# Nanobody designs against an anti-anti-sigma factor from Gammaproteobacteria

Target sequence: MSVSHEYDKERDCLTLRLEDGFDFSIHRAFRDAYARQDFEPRSYVVDTGSTERIDSSALGMLMLLCERARAHQASIHLVNCSPALRNILRVAGFEKQITIN

Starting nanobody, numbered sequentially along the chain: QVQLQESGGGLVQPGGSLRLSCAASGRIFNILLMSWFRQAPGKEREFVATAIGDGSITFYADSVQGRFTVSRDNAKNTVYLQMNSLKPEDTAVYYCAIVNLDIGGEPPSYWGQGTQVTVSS

Co-folded model of the target and the binder:
């Protein structure tokens, strides 16, 4: 399984950890981790530390998470983001919607 | 090397429309995304819109949502920005930017020279 997730009930925070890469192969697992009908955490953390590559589907997945978070006013944080990935996200316009640590 | 050439800027009245184009040429392998930024006098460059992959995934700044449409033609390595219902606040130099997925993993450094859009009565 290429995506793991954990929910911190006290902080109301869902963490998604990318284990093998950030590409199309993980899109179902990524979506299933947050797309439950009654699940609206206050914050999301996406840990990209194991990510060695990114493609257009990965950016699409991130955009869909942003749209969901915006719909219930949740925050999104990316952690362990490489300098190259950070620059890609800036050019794609994500920095206004995502806090990149 | 990759070169970007914007075109389609000009002077237009409020409420008018313009269509910008930006063609990429040179050493192109896989353009992950094509974006538009703008810079008004005395302000920092700000994001406007992006088209990702085949162009079916798009993202817009809140200030232009519903008025601007980004699209791309991957056969021509060209991105377009259709700007409708233009306002004086849209006056800026518009820049095209791309991320070209190359072996090396370098940050995107490919930016156009810009095209002026002026909205005034």
């Amino acid at each position: 399984m290429s995506v793991s997730h954990e929910y911190d009930k006290e902080r109301d925070c869902l963490t998604l950890r990318l284990e093998d890469g950030f590409d199309f192969s993980i899109h179902r697992a990524f979506r299933d981790a947050y797309a439950r009908q009654d699940f609206e955490p206050r914050s999301y953390v996406v840990d990209t530390g194991s990510t060695e590559r990114i493609d257009s589907s990965a950016l699409g997945m991130l955009m869909l998470l942003c749209e969901r978070a915006r719909a219930h006013q949740a925050s999104i944080h990316l952690v362990n983001c490489s300098p190259a990935l950070r620059n890609i996200l800036r050019v794609a316009g994500f920095e206004k919607q995502i806090t990149i640590n | 090397q990759v070169q970007l050439q914007e075109s389609g800027g000009g002077l237009v009245q409020p409420g008018g429309s313009l269509r910008l184009s930006c063609a990429a040429s040179g050493r192109i392998f896989n353009i992950l995304l094509m974006s538009w930024f703008r810079q008004a006098p005395g302000k920092e460059r700000e994001f406007v819109a992006t088209a990702i992959g085949d162009g079916s995934i798009t993202f817009y700044a809140d200030s232009v949502q519903g008025r601007f449409t980004v699209s791309r033609d991957n056969a021509k390595n060209t991105v377009y920005l259709q700007m409708n219902s233009l306002k004086p606040e849209d006056t800026a130099v518009y820049y095209c930017a791309i991320v070209n997925l190359d072996i090396g993993g370098e940050p995107p450094s490919y930016w156009g020279q810009g095209t002026q859009v002026t909205v005034s009565s």

Every structure and every effect on binding described here was predicted by computation, not measured.

## 1. V99->N

Binder V99, in CDR3, rested against target I88 and V91. With asparagine there, predicted affinity was much lower, and the starting design was kept. The complex could not be modelled reliably, but a polar amide is probably a poor partner for these hydrophobic helix residues.

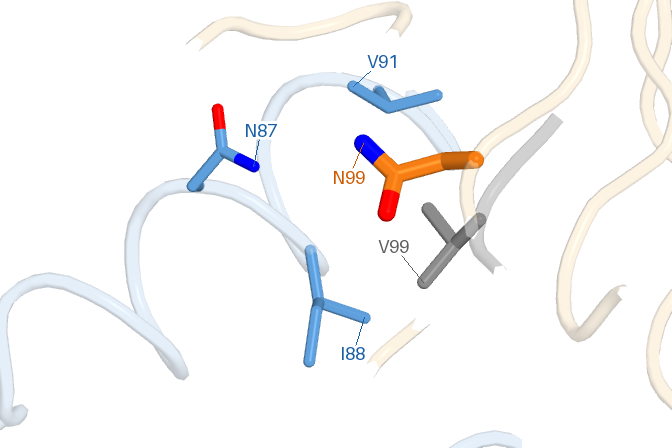
V99->N near target N87, I88 and V91, with the old side chain in gray, the new one in orange and target residues in blue. The close-ups each come from a single predicted structure, whose polar contacts are dashed; only those that persist from model to model count as bonds in the text.

## 2. V99->F

The same binder valine, lying on target I88 and V91, became phenylalanine. This design was predicted to bind far worse and was dropped. No dependable binding arrangement emerged. The ring is hydrophobic but may be too large for the space.

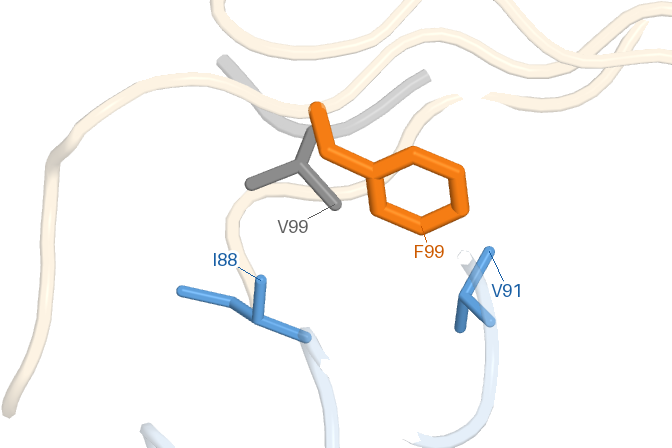
V99->F beside target I88 and V91.

## 3. P108->F

Binder P108, in CDR3, only grazed target N87 and I88. Phenylalanine was predicted to impair binding severely and was not kept. The binder's placement became uncertain, so contacts offer no explanation. Proline may hold the loop in a useful shape, or the ring may lack room.

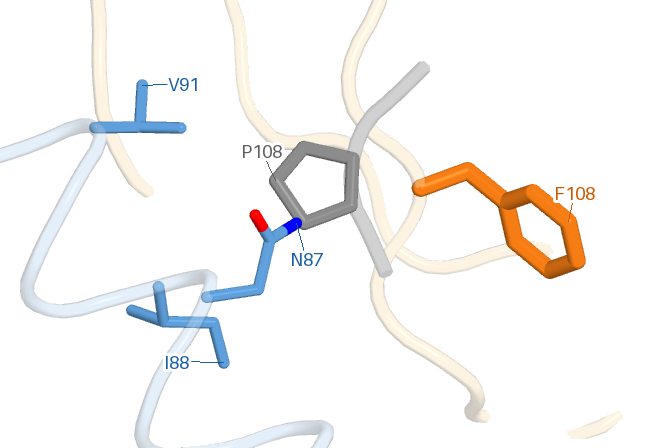
P108->F overlaid on the earlier pose, with target N87, I88 and V91.

## 4. V99->L

Leucine lengthened the binder side chain that met target I88 and V91 by one carbon. Predicted affinity was far lower, so the starting design remained the best so far. Again there was no trustworthy model of the complex. Hydrophobicity alone seems insufficient here, and valine's compact, beta-branched shape may matter.

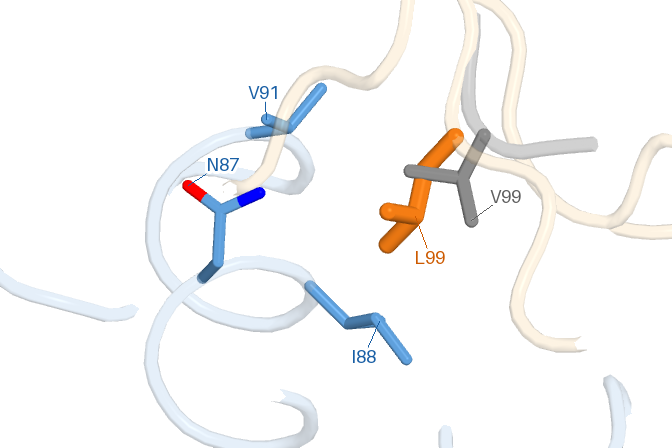
V99->L overlaid on the earlier pose, with target N87, I88 and V91.

## 5. P107->L

Binder P107, also in CDR3, made marginal contact with target N87. With leucine, the design was predicted to bind better and became the best design so far. The new residue settled against target I88. Removing proline's backbone constraint may have let the loop approach this helix more favorably.

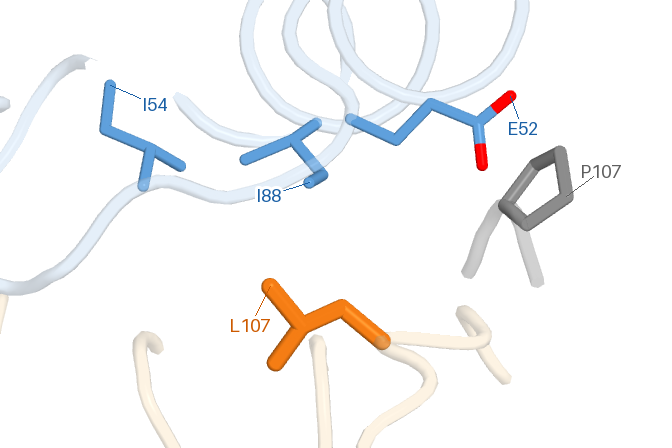
P107->L, with the old binder overlaid on the new pose, near target E52, I54 and I88.

## 6. L107->S

The new binder leucine, in contact with target I88, was exchanged for serine. Predicted affinity was about the same, and leucine stayed. Serine also reached I88 despite being small and polar, suggesting that the earlier gain owed more to losing proline than to adding hydrophobic bulk.

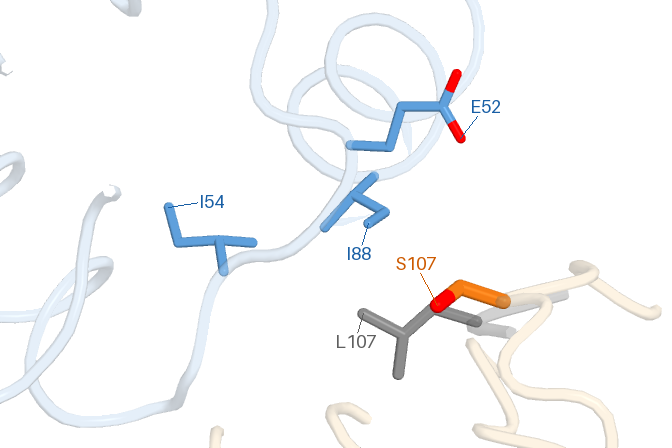
L107->S near target E52, I54 and I88.

## 7. L33->V

Binder L33, in CDR1, sat against target V91 and A92. Valine was predicted to improve binding and joined L107 in the best design so far. It touched the same target residues, so the contacts alone do not explain the gain. A shorter side chain may fit more comfortably against the helix.

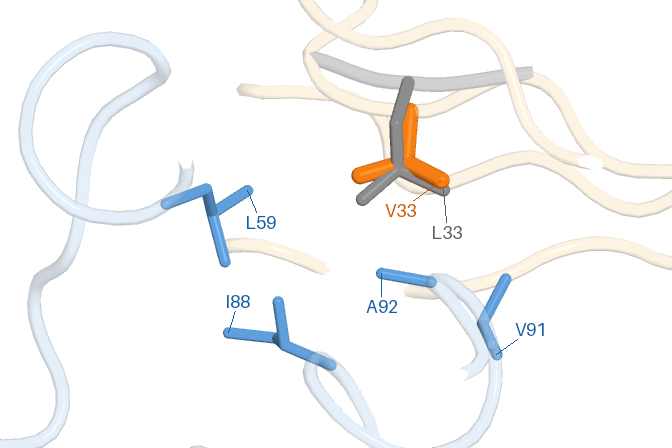
L33->V among target L59, I88, V91 and A92.

## 8. G53->K

Binder G53, in CDR2, brushed target S56. The lysine design was predicted to bind worse and was set aside. Lysine made fuller contact with S56, while binder I52 gained target F94 and binder L107 gained target I54. A close approach between the negative charges of binder E106 and target E52 also disappeared. These apparently favorable changes do not explain the result; the loop may need glycine's backbone freedom.

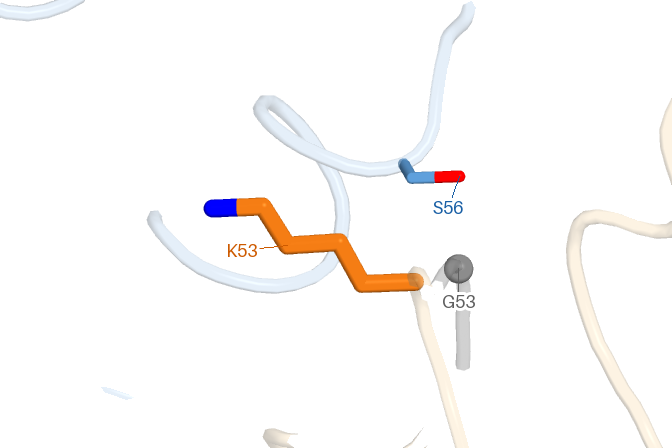
G53->K beside target S56.

## 9. L32->M

Binder L32, in CDR1, lay across target D55, S56 and L59, where a loop enters a helix. Methionine left predicted affinity essentially unchanged and was not adopted. It preserved those contacts and also reached target I54. A flexible hydrophobic chain of similar size can apparently do leucine's job.

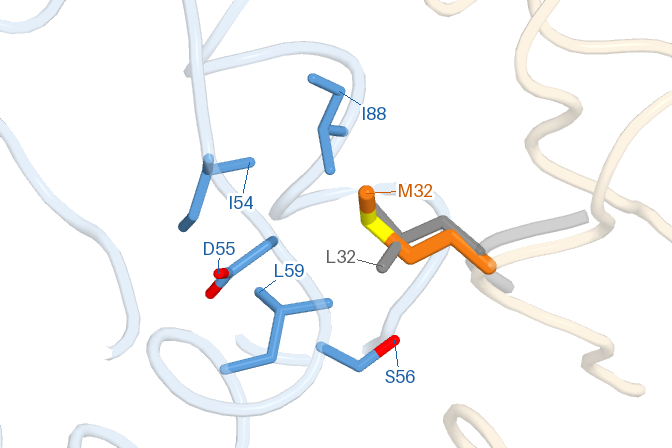
L32->M near target I54, D55, S56, L59 and I88.

## 10. L32->S

Serine replaced the binder leucine covering target D55, S56 and L59. Predicted affinity was much lower, and leucine was retained. Only a faint contact with S56 remained. Binder E106 no longer sat close to target E52, but any electrostatic relief was probably outweighed by the lost hydrophobic packing.

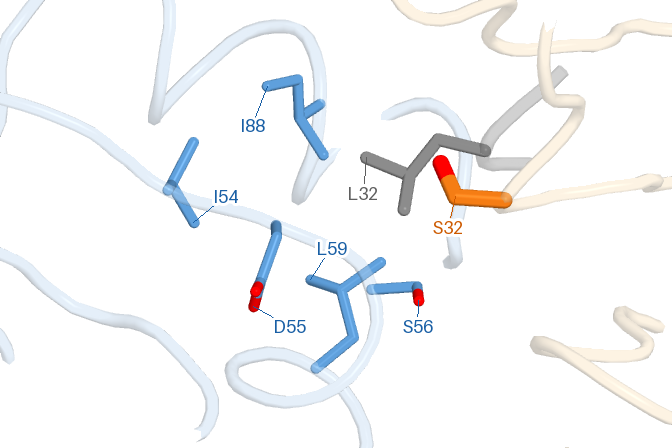
L32->S near target I54, D55, S56, L59 and I88.

## 11. L32->F

Binder L32, with its contacts to target D55, S56 and L59, became phenylalanine. The mutation was predicted to impair binding and was discarded. The ring kept D55 and S56 but missed L59, suggesting that its flat shape fits less well. Binder F59 also lost contact with target F94, and binder E106 again moved clear of target E52.

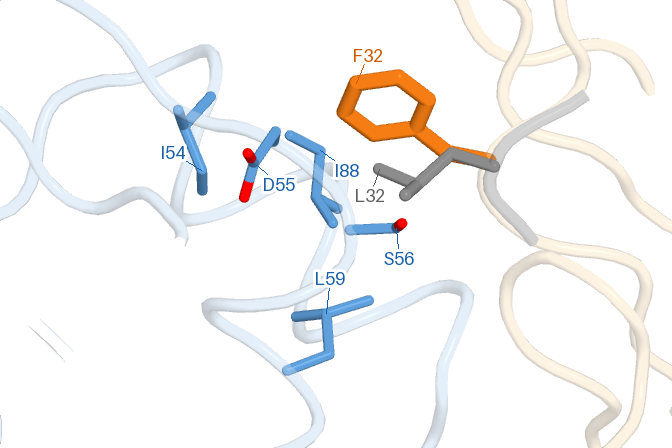
L32->F near target I54, D55, S56, L59 and I88.

## 12. N100->T

Binder N100, in CDR3, had no consistent contact with the target. With threonine, the design was predicted to bind about equally well, and asparagine stayed. Threonine found no steady partner either, which probably explains the neutral result.

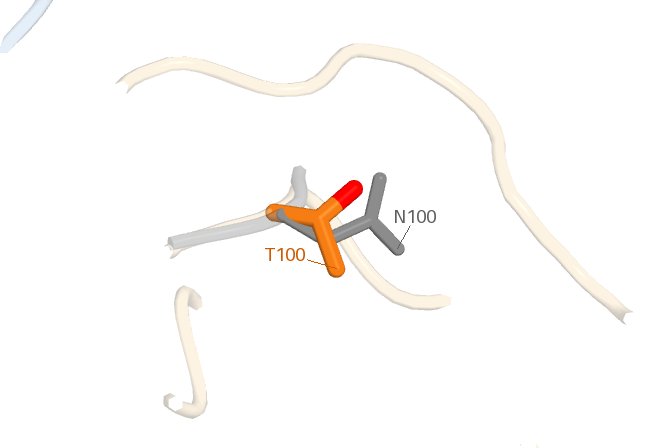
N100->T, with no target residue close enough to be drawn.

## 13. L32->R

Arginine put a positive charge where binder L32 had met target D55, S56 and L59. This design was predicted to bind far worse and was not carried forward. Arginine only skimmed target I54 and D55, forming no salt bridge with the aspartate. Binder L107 gained a backbone hydrogen bond to target N87, which apparently could not compensate for the lost packing.

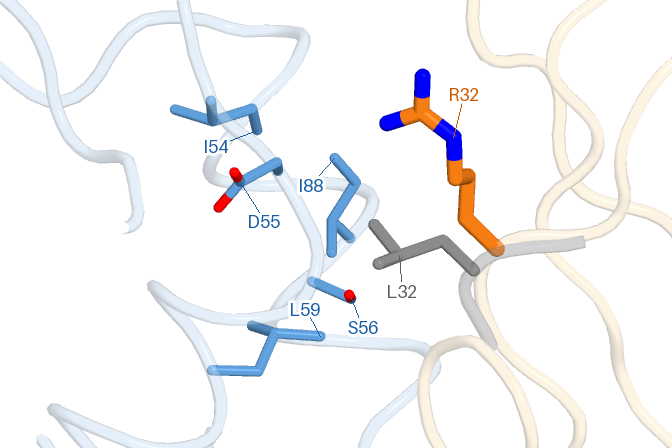
L32->R near target I54, D55, S56, L59 and I88.

## 14. L32->T

Threonine, shorter and more polar, took the place of binder L32 against target D55, S56 and L59. Predicted affinity was sharply lower, so the best design so far stood. All those contacts became tenuous, suggesting that threonine cannot fill the gap. As with serine, separating binder E106 from target E52 brought no rescue.

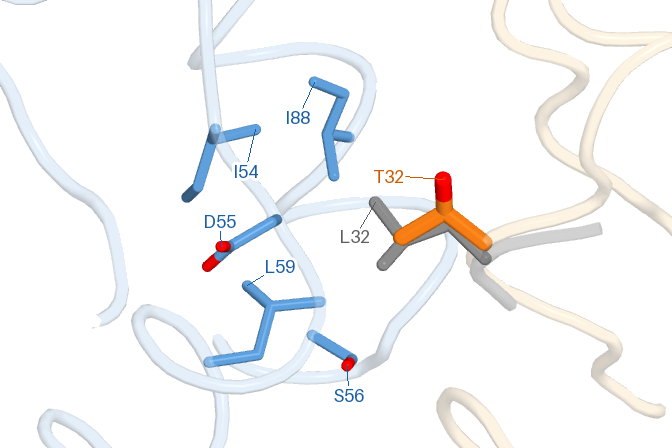
L32->T near target I54, D55, S56, L59 and I88.

## 15. F59->M

In the best design so far, binder F59 in CDR2 contacted target M63, G93 and F94. Predicted affinity was higher with methionine, which was carried forward alongside V33 and L107. It kept M63 and F94 and gave up G93. A flexible chain may settle between these hydrophobic residues more easily than a rigid ring.

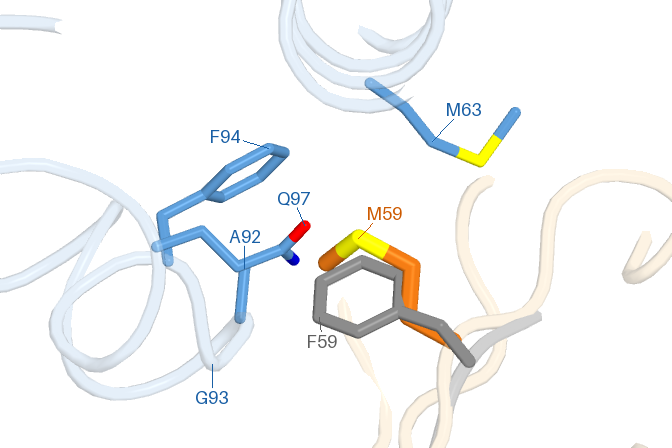
F59->M near target M63, A92, G93, F94 and Q97.

## 16. L32->Y

Binder L32, still resting on target D55, S56 and L59, became tyrosine. The design was predicted to bind worse, and leucine remained. Tyrosine contacted only D55. Like phenylalanine, it missed target L59, supporting the inference that an aromatic ring is the wrong shape here.

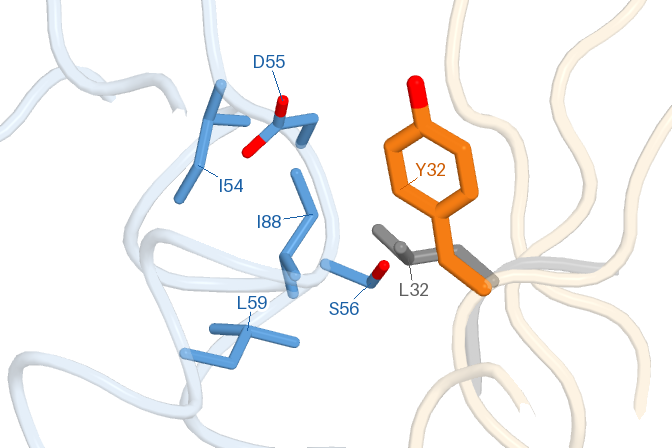
L32->Y near target I54, D55, S56, L59 and I88.

## 17. V33->Y

Binder V33, nestled against target V91 and A92, was enlarged to tyrosine. This was predicted to impair binding greatly, so valine was kept. The binder could no longer be placed with confidence. Together with the preference for valine over leucine, this suggests a tight space.

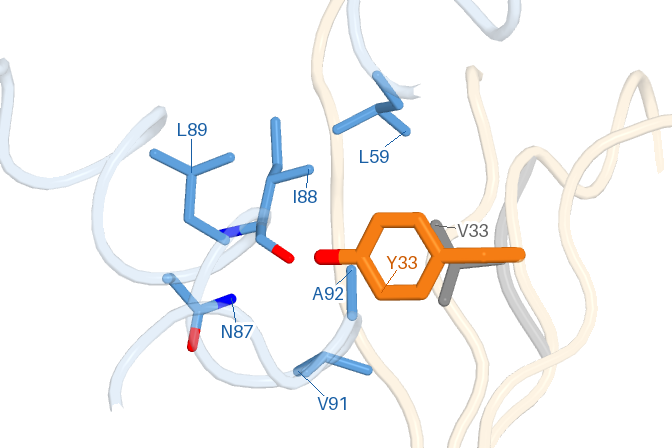
V33->Y overlaid on the earlier pose, with target L59, N87, I88, L89, V91 and A92.

## 18. V99->R

Arginine replaced the binder valine adjoining target I88 and V91. Predicted affinity was far lower, and the mutation was dropped. As with every other replacement here, the modelled complex was unreliable. A long, charged side chain probably suits neither the size nor the chemistry of this site.

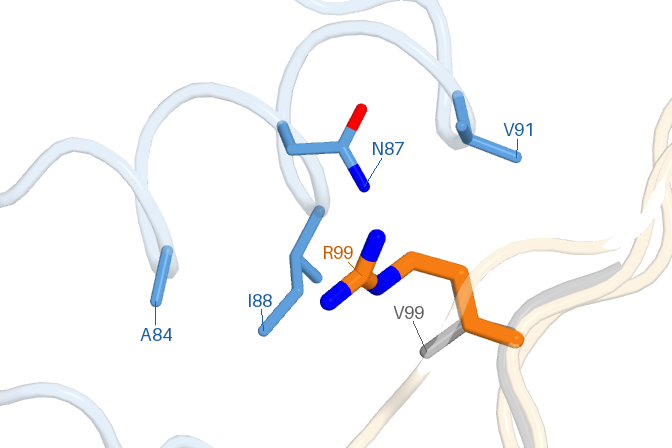
V99->R overlaid on the earlier pose, with target A84, N87, I88 and V91.

## 19. S109->R

Binder S109, in CDR3, formed a hydrogen bond with target N87. With arginine, the design was predicted to bind much worse, and serine was retained. Arginine still hydrogen-bonded to N87 and added packing against N87 and target V91, but brought its positive charge close to target R90. Repulsion may have outweighed the extra contact.

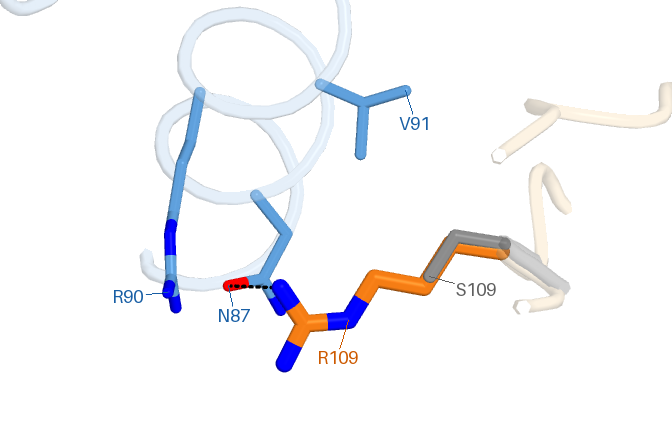
S109->R near target N87, R90 and V91.

## The best design

The best design overall combined L33->V, F59->M and P107->L. It was predicted to bind far better than the starting nanobody, with a confidently modelled interface.

Final sequence: QVQLQESGGGLVQPGGSLRLSCAASGRIFNILVMSWFRQAPGKEREFVATAIGDGSITMYADSVQGRFTVSRDNAKNTVYLQMNSLKPEDTAVYYCAIVNLDIGGELPSYWGQGTQVTVSS

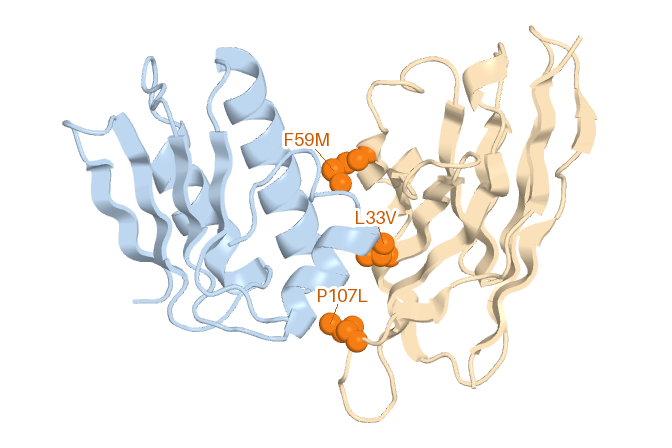
The whole final complex, with the target in pale blue, the binder in pale orange and side chains that differ from the start as orange spheres.

## What this target wants from a binder

The predictions favor closely fitted aliphatic side chains against two helical stretches of the target. On the stretch carrying I88, V91 and A92, they favor valine at binder positions 33 and 99. On the other, binder position 32 needs leucine or methionine to reach target L59, while methionine at binder position 59 bridges target M63 and the loop residue F94.

In binder CDR3, the predictions favor leucine or serine over proline at 107, proline over phenylalanine at 108, and serine over arginine at 109, beside target N87. In CDR2, glycine at 53 was preferred to lysine.

Several binder residues contributed to the modelled interface but were never varied. S35 hydrogen-bonded to the backbone of target V91, while F37, F47 and T50 covered target V91 to G93. Binder I52 met target S56 and L59, and binder I57 met target G60 and M63.

The predictions argue against larger or polar residues at binder position 99, a bulky ring at 33, small polar, charged or aromatic residues at 32, and positive charge near target R90. Additional contacts alone did not reliably raise predicted affinity; side-chain shape and charge appeared to matter more.